Mutating a nanobody against a Nocardioides PASTA domain

The surface this nanobody covered in the models was a loop-rich face of a PASTA domain-containing protein from Nocardioides, with exposed hydrophobic side chains, accessible backbone and a few charges at the edges. The structures were all modeled, so every effect on binding described here is a prediction and not a measurement.

Target sequence (possibly one domain of the protein): MSKGPELVEVPGVRAQGVDAARAQLESLGFVVQVENISDYLGLGYVFRTDPGAGELVPKGSTITLFLV

Starting nanobody: QVQLQESGGGTVQPGGSLKLSCSAAPELRFRIYPFGWFRQAPGQEREFVAGISRNGDKTYYADSVKGRFTISRDNAMNAVYLQMNSVKAEDTAVYYCAAKEYNGSKSDYSGKGYWGQGTQVTVSS

Backbone model:
């Protein structure tokens, strides 16, 4: 009997550095992608994710970190 | 040890103004760091408010504060500021100043992070 994909809630990782956010998301089975905005400040902290915190998404989904 | 210290928090009426300051310890090489202001209300995720590049030529604001808050820096005073205008109840939070080491590459995220202890802003009608 097959089931649909397991859904995992995206945790809040805003204000974390990339390494910490990546480790947390990967521990839940997510794939992590990092995007700098065109006017990237070089501050190095996550200000937003896509999908966002609280969303239910399939295990193995890609979560994009947007940095400031 | 490198330290950041926020000041200027307090109680302000809705629609009012307040200016926050962040002072860096003398051993911090202030000019080589971008800086940001973050905030956290009880029970909420810490969120980005405003950021400024190391030479001050770029700024970025969270949508919730655009047009109301202005970040600036004074490299002679080793200070970063947040001018808060037209404040709203939802601006109530502890405000943190933050920086992170830049290691020479925008894809190298291993730099040490620095955070102040925070300063409370309360918007009270």
């Amino acid at each position: 009997m097959s089931k649909g994909p397991e859904l995992v809630e995206v945790p809040g990782v805003r204000a974390q550095g990339v390494d910490a956010a990546r480790a947390q998301l990967e521990s839940l089975g997510f794939v992590v992608q990092v995007e700098n905005i065109s006017d990237y400040l070089g501050l190095g902290y996550v200000f937003r994710t896509d999908p966002g915190a609280g969303e239910l998404v399939p295990k193995g989904s890609t979560i994009t970190l947007f940095l400031v | 040890q490198v330290q950041l210290q926020e000041s200027g928090g307090g109680t302000v009426q809705p629609g009012g103004s307040l200016k926050l300051s962040c002072s860096a310890a003398p051993e911090l090489r202030f000019r080589i760091y971008p800086f940001g202001w973050f905030r956290q209300a009880p029970g909420q995720e810490r969120e980005f408010v405003a950021g400024i590049s190391r030479n001050g030529d770029k700024t970025y604001y969270a949508d919730s504060v655009k047009g109301r808050f202005t970040i600036s820096r004074d490299n002679a005073m080793n200070a970063v500021y947040l001018q808060m205008n037209s404040v709203k109840a939802e601006d109530t939070a502890v405000y943190y100043c933050a920086a992170k080491e830049y290691n020479g590459s925008k894809s190298d995220y291993s730099g040490k992070g620095y955070w102040g202890q925070g300063t409370q802003v309360t918007v009270s009608s």

Numbering is sequential along each chain, with no antibody scheme. At the start, the binder's framework E45 formed a salt bridge with target R14, and its W115 hydrogen-bonded to target Y45. Binder F48 and Y60 lay against a hydrophobic patch made of target I37, L41, F47 and V68. Each variant was built on the baseline, meaning the best design up to that point. Mutations always refer to the binder.

1. With G36I and A99L included, the binder was predicted to fall far short of the baseline. G36 in CDR1 had only grazed target L43, while the backbone of A99 in CDR3 had hydrogen-bonded to target Y45. The variant could not be placed reliably on the target, so there were no new contacts to interpret. Larger side chains may have crowded these positions, but neither mutation could be blamed individually.

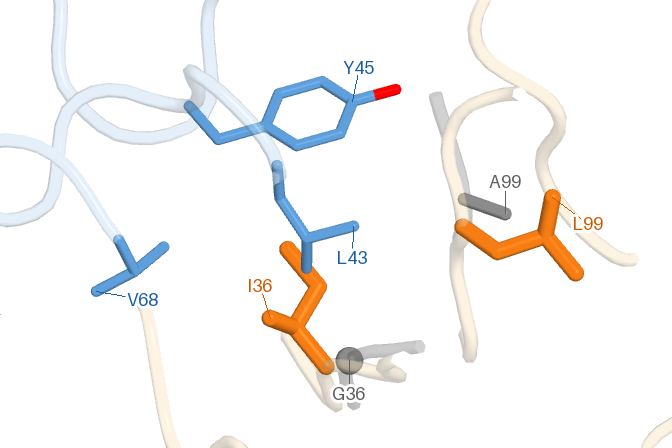
G36I and A99L with target L43, Y45 and V68; in the close-ups, old side chains are gray, new ones orange and target residues blue. Only one of the repeated predictions is pictured each time, with dashes for its possible hydrogen bonds; the text follows the consensus of the predictions, so the two can differ.

2. With K100R and G113E in place, the target was engaged about as well as by the baseline in the model. In CDR3, K100 had rested against target G44 and Y45. The arginine lay against L43 and Y45, hydrogen-bonded to the L43 backbone and formed a salt bridge with target D19. E113 made a hydrogen bond to target Y45, which the glycine had only brushed. However, binder A99 lost its own bond to that tyrosine, so gains and losses may have canceled. The pair was not kept.

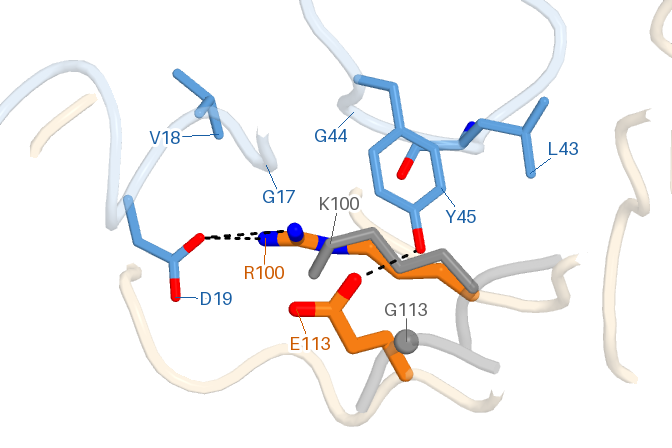
K100R and G113E with target G17, V18, D19, L43, G44 and Y45.

3. According to the prediction, G51P made the binder much worse at holding the target. This CDR2 glycine had hardly touched target L41, whereas the proline sat against both L41 and V68. Meanwhile, binder Y60 lost contact with target I37, L41 and F47. The rigid ring probably gained its place on the hydrophobic patch at the expense of a more useful aromatic side chain.

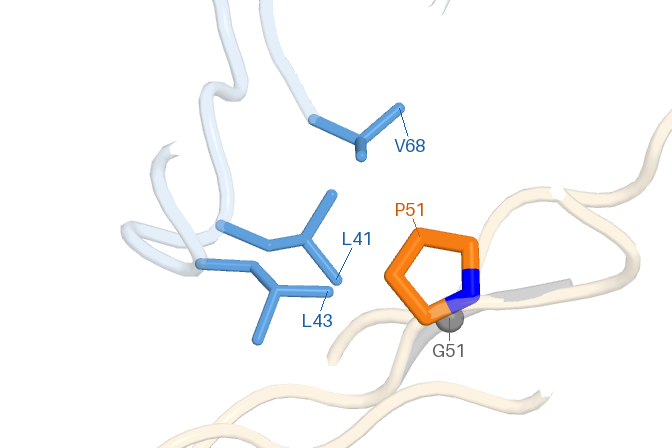
G51P with target L41, L43 and V68.

4. The variant with Y109F and S110A was predicted to bind much like the baseline. In CDR3, Y109 had contacted target V18, V34 and L67, while the phenylalanine kept V18 and otherwise shifted to Y40, G42 and G44. Position 110 only skimmed target D19 as either serine or alanine. Neither hydroxyl seemed essential here, and the baseline stayed as it was.

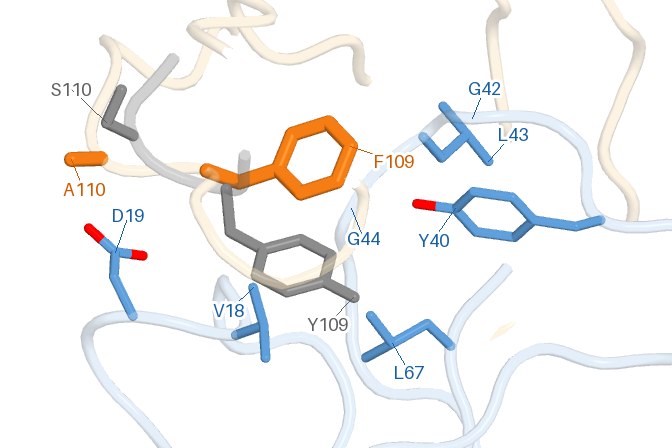
Y109F and S110A with target V18, D19, Y40, G42, L43, G44 and L67.

5. K100R and K106Y were evaluated together, and the predicted effect on binding was favorable. R100 again traded the lysine's contact with target G44 for contact with L43 and a hydrogen bond to its backbone, while staying against Y45. Also in CDR3, K106 had only grazed target N36, but the tyrosine settled against target Y40 and G42. Arginine's guanidinium suits exposed carbonyls, and an aromatic ring can lie flat over a glycine. K100R had given no net gain in variant 2, but it had a different partner there, so the credit could not be divided. This became the baseline.

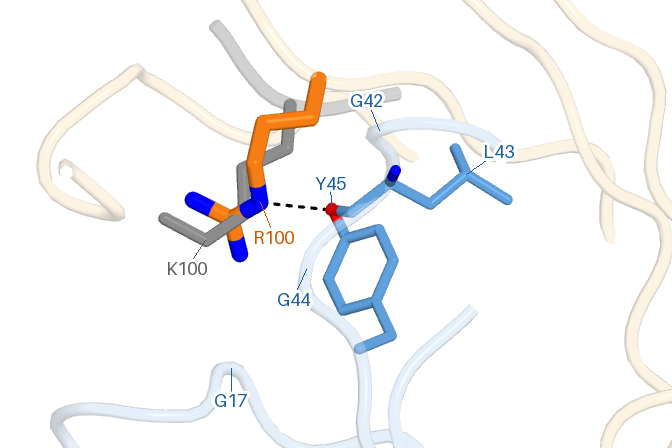
K100R with target G17, G42, L43, G44 and Y45.

6. Carrying Y60N and Y106L, the binder was expected to underperform the new baseline. Y60 in CDR2 had spanned target I37, L41, F47 and V68, and the small, polar asparagine reached only L41. Leucine at 106 kept target Y40 but lost G42. Both mutations replaced a ring with something that covered less surface, which plausibly explained the drop, although their shares were unknown.

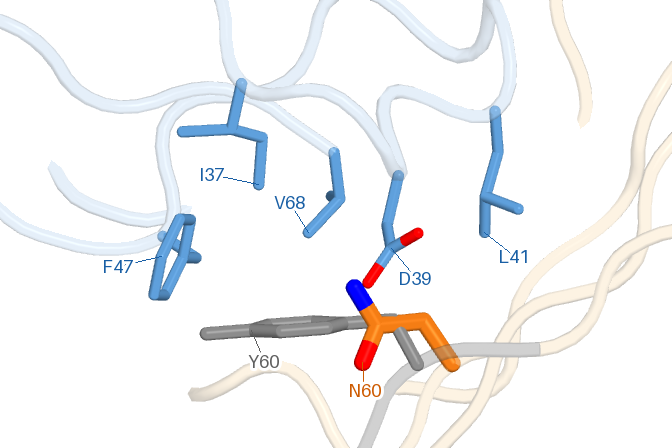
Y60N with target I37, D39, L41, F47 and V68.

7. With A99E in place, the modeled binder engaged the target less well than the baseline did. The backbone hydrogen bond from position 99 to target Y45 survived, but the glutamate side chain found no partner. Binder R100 lost contact with target Y45, and binder Y106 came away from target Y40 and G42. A larger, charged residue may have disturbed the base of CDR3, so the alanine stayed.

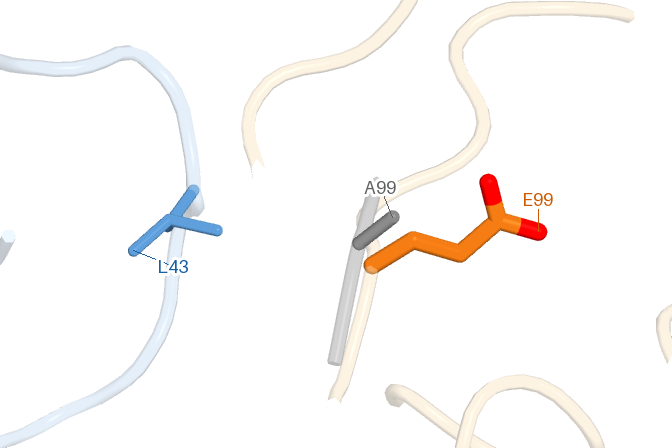
A99E with target L43.

8. According to the prediction, E101R made the binder better at holding the target. The CDR3 glutamate had made no lasting contact, and the arginine merely brushed target G42. The changes were in its neighbors: binder R100 added a hydrogen bond to the backbone of target G44, and binder Y102 gained contact with target V18 and a backbone hydrogen bond to Y40. Binder A99 lost its bond to target Y45, and Y106 left target Y40 and G42. The benefit therefore looked indirect, perhaps from a reseated loop or the removal of an acid facing an acidic target. E101R was carried forward.

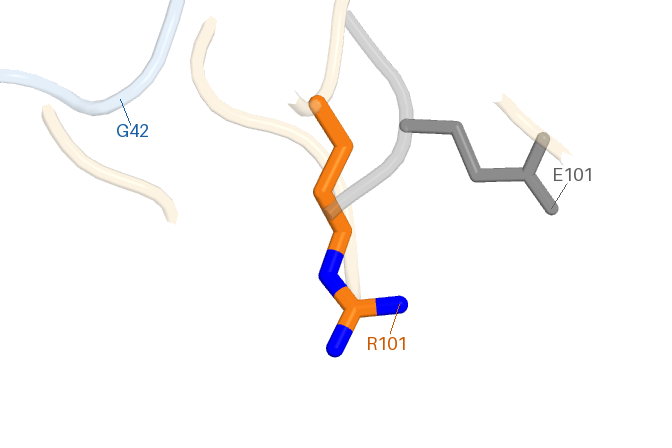
E101R with target G42.

9. The R29N variant was predicted to bind no differently from the baseline. Neither side chain at this CDR1 position made a persistent contact with the target. Giving up a positive charge away from the interface apparently mattered little, and the mutation was not adopted.

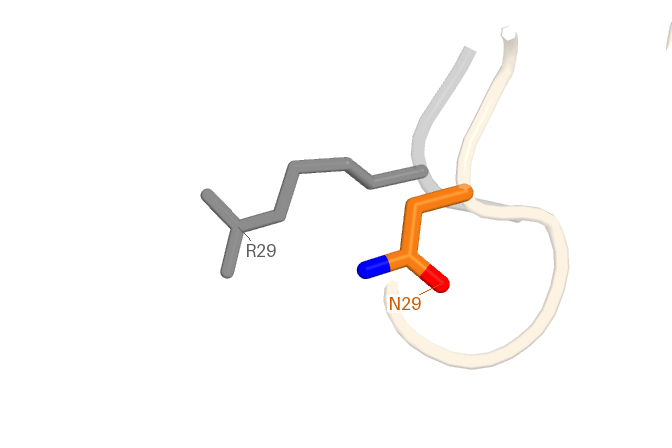
R29N, with no target residue near enough to be drawn.

10. I52P was assessed for its effect on binding, and the computed call was unfavorable. Both residues at this CDR2 position only grazed target L41. Some contacts formed elsewhere, but binder P34 lost target L41, Y60 lost target V68, and R100 lost its bond to the target G44 backbone. Proline restricts the backbone and lacks an amide hydrogen, so it may have distorted the strand that supports CDR2.

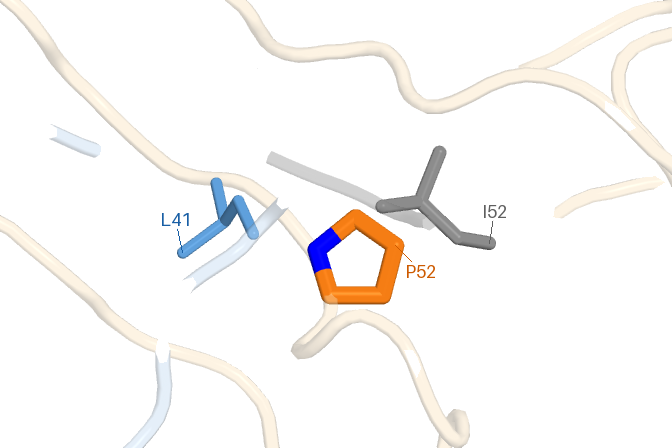
I52P with target L41.

11. As long as G113F was included, the binder was predicted to lag far behind the baseline. The phenylalanine, near the end of CDR3, lay against target Y45, which the glycine had scarcely reached. But binder W115 lost its hydrogen bond to that tyrosine, and binder E45 lost its salt bridge with target R14. The added ring probably pushed the framework out of position, costing more than it contributed.

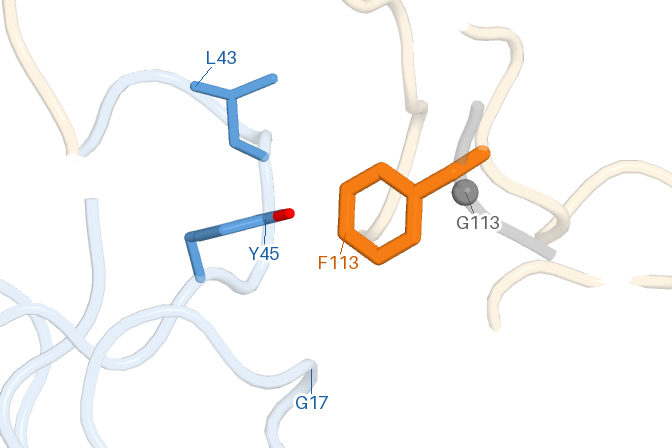
G113F with target G17, L43 and Y45.

12. With P34T and G51P in place, predicted engagement of the target was far poorer than the baseline's. In CDR1, T34 kept the proline's contacts with target L41, G42 and L43 and added a hydrogen bond to the L41 backbone. P51 again pressed against target L41 and V68, and the salt bridge from binder E45 to target R14 disappeared. G51P alone had caused a large drop in variant 3, so it was the likelier cause, and the threonine's own effect remained unknown.

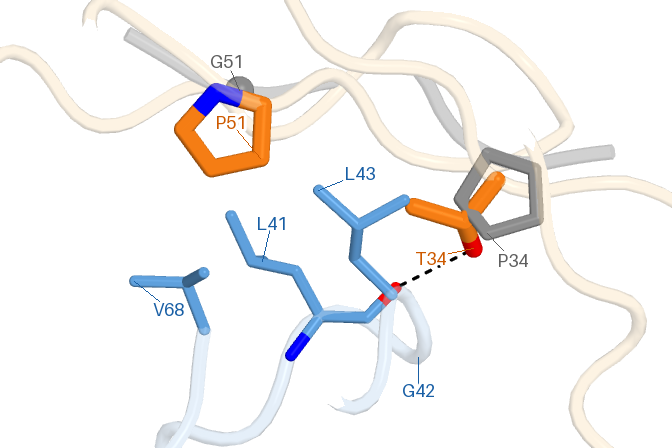
P34T and G51P with target L41, G42, L43 and V68.

13. According to the prediction, S53E left the binder no better or worse at holding the target. The longer CDR2 side chain made real contact with target L41, which the serine had only skimmed. A leucine offers nothing to a carboxylate, which may be why the contact brought no gain. The serine was retained.

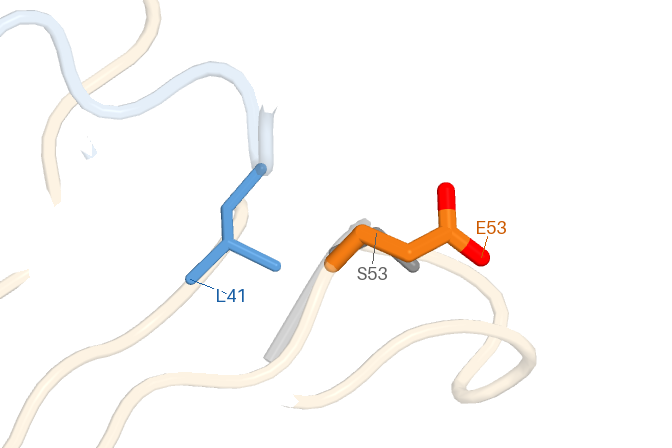
S53E with target L41.

14. The G113M variant was predicted to bind much more weakly than the baseline. Like the phenylalanine, methionine leaned on target Y45 where glycine had hardly touched it. This time binder R100 lost its bond to the target G44 backbone, and binder Y102 lost its contacts with target V18 and Y40. Size alone did not explain this, since glutamate had been tolerated alongside K100R in variant 2. Hydrophobic bulk seemed to be the problem, although that earlier baseline was different.

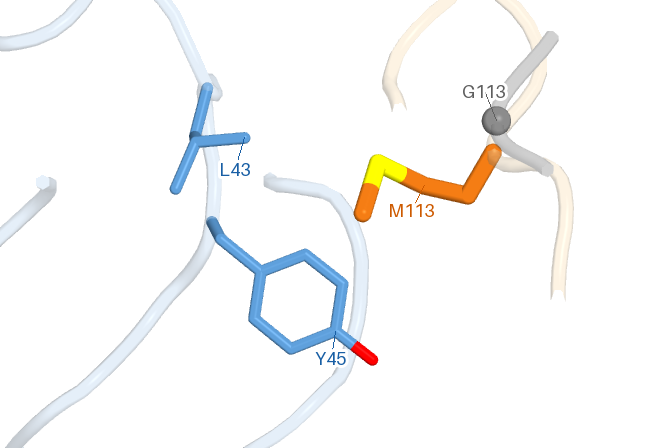
G113M with target L43 and Y45.

15. Y33F and D57G were evaluated as a pair, and the predicted effect was neutral. Neither position, in CDR1 and CDR2 respectively, held a steady contact with the target before or after. Binder A98 gained contact with target Y45, with no evident benefit, and the baseline was unchanged.

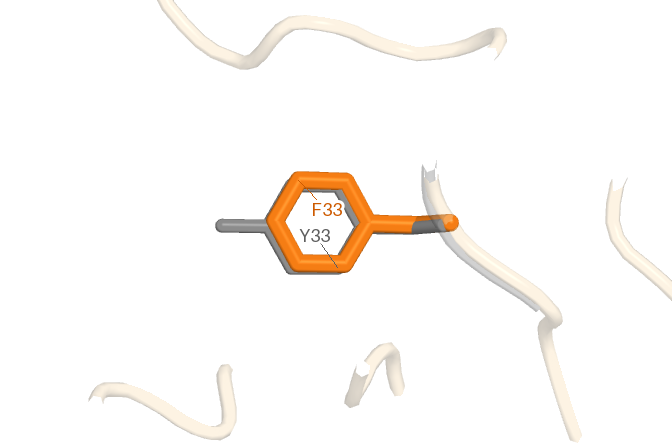
Y33F, with no target residue near enough to be drawn.

16. With Y102S included, the binder was expected to outbind the baseline. The CDR3 tyrosine had lain against target V18 and G44. Serine gave up those contacts but preserved the backbone hydrogen bonds with target Y40 and G42. Binder G104 gained a backbone hydrogen bond to target Y40, and R100 came against target G17. The useful part of position 102 seemed to be its backbone, and removing the ring may have let the loop fit more closely. This became the baseline.

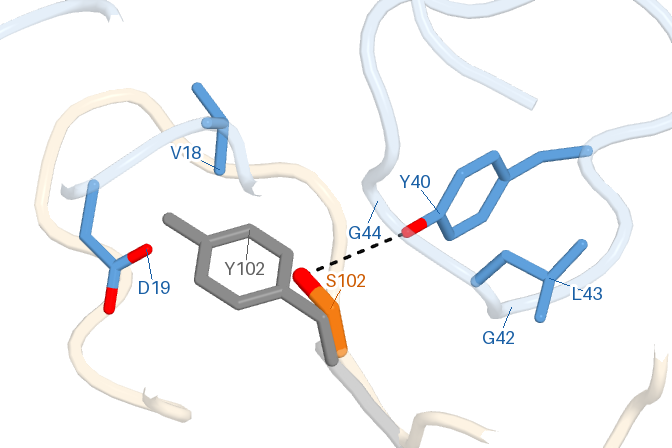
Y102S with target V18, D19, Y40, G42, L43 and G44.

17. With Y60L in place, the target was engaged far less well than by the baseline, according to the model. Leucine kept target L41 and V68 but did not reach I37 or F47. CDR3 suffered too, as binder S102 and G104 lost their bonds to target Y40, and Y106 lost one to target R22. Together with variant 6, this suggested that the patch needed the reach of a ring, and that hydrophobicity alone was insufficient.

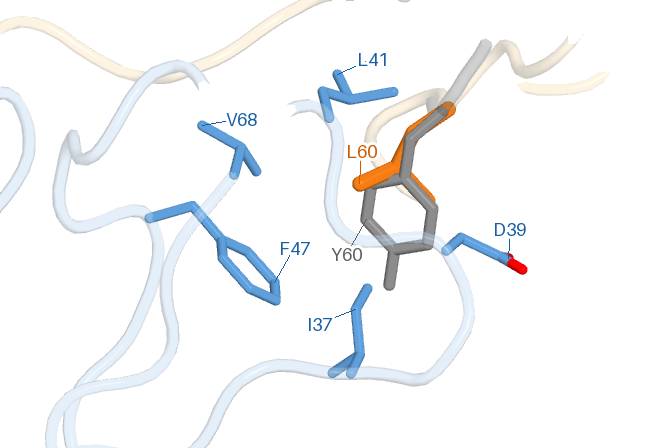
Y60L with target I37, D39, L41, F47 and V68.

The best design overall was variant 16, which carried K100R, E101R, Y102S and K106Y. It was predicted to bind far better than the starting nanobody, and its interface was modeled with confidence.

Final nanobody: QVQLQESGGGTVQPGGSLKLSCSAAPELRFRIYPFGWFRQAPGQEREFVAGISRNGDKTYYADSVKGRFTISRDNAMNAVYLQMNSVKAEDTAVYYCAARRSNGSYSDYSGKGYWGQGTQVTVSS

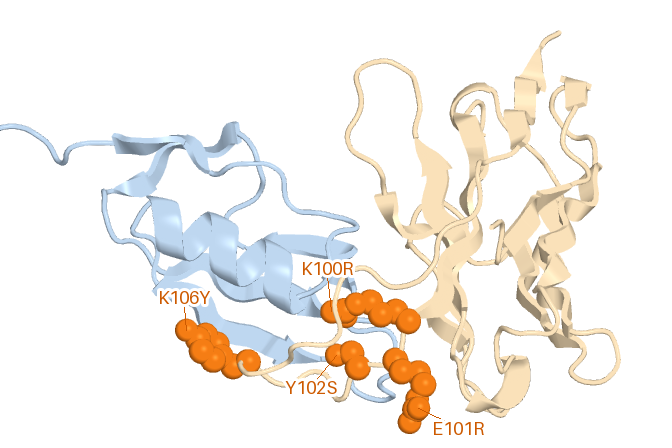
The whole final complex, with the target pale blue, the binder pale orange and side chains that differ from the start as orange spheres.

Taken together, the predictions favored an aromatic cover for the target's hydrophobic patch, with binder Y60 spanning I37, L41, F47 and V68 and binder F48 beside it. The final model also retained binder W115 against target Y45 and binder E45 paired with target R14, although neither was mutated directly.

In CDR3, the predictions favored a close polar fit. Binder R100 bonded to the backbone of target L43 and G44 and formed a salt bridge with D19. Arginine was preferred to glutamate at 101, and a small serine at 102 kept the backbone bonds with target Y40 and G42. Binder Y106, never tested alone, ended up against target R22, V32 and V34 and hydrogen-bonded to E26.

The changes to avoid, by the same predictions, were proline at binder 51 or 52, hydrophobic bulk at 113, glutamate at 99, the G36I and A99L pair, and smaller replacements for Y60. A new local contact was a poor guide on this surface whenever established contacts were lost elsewhere.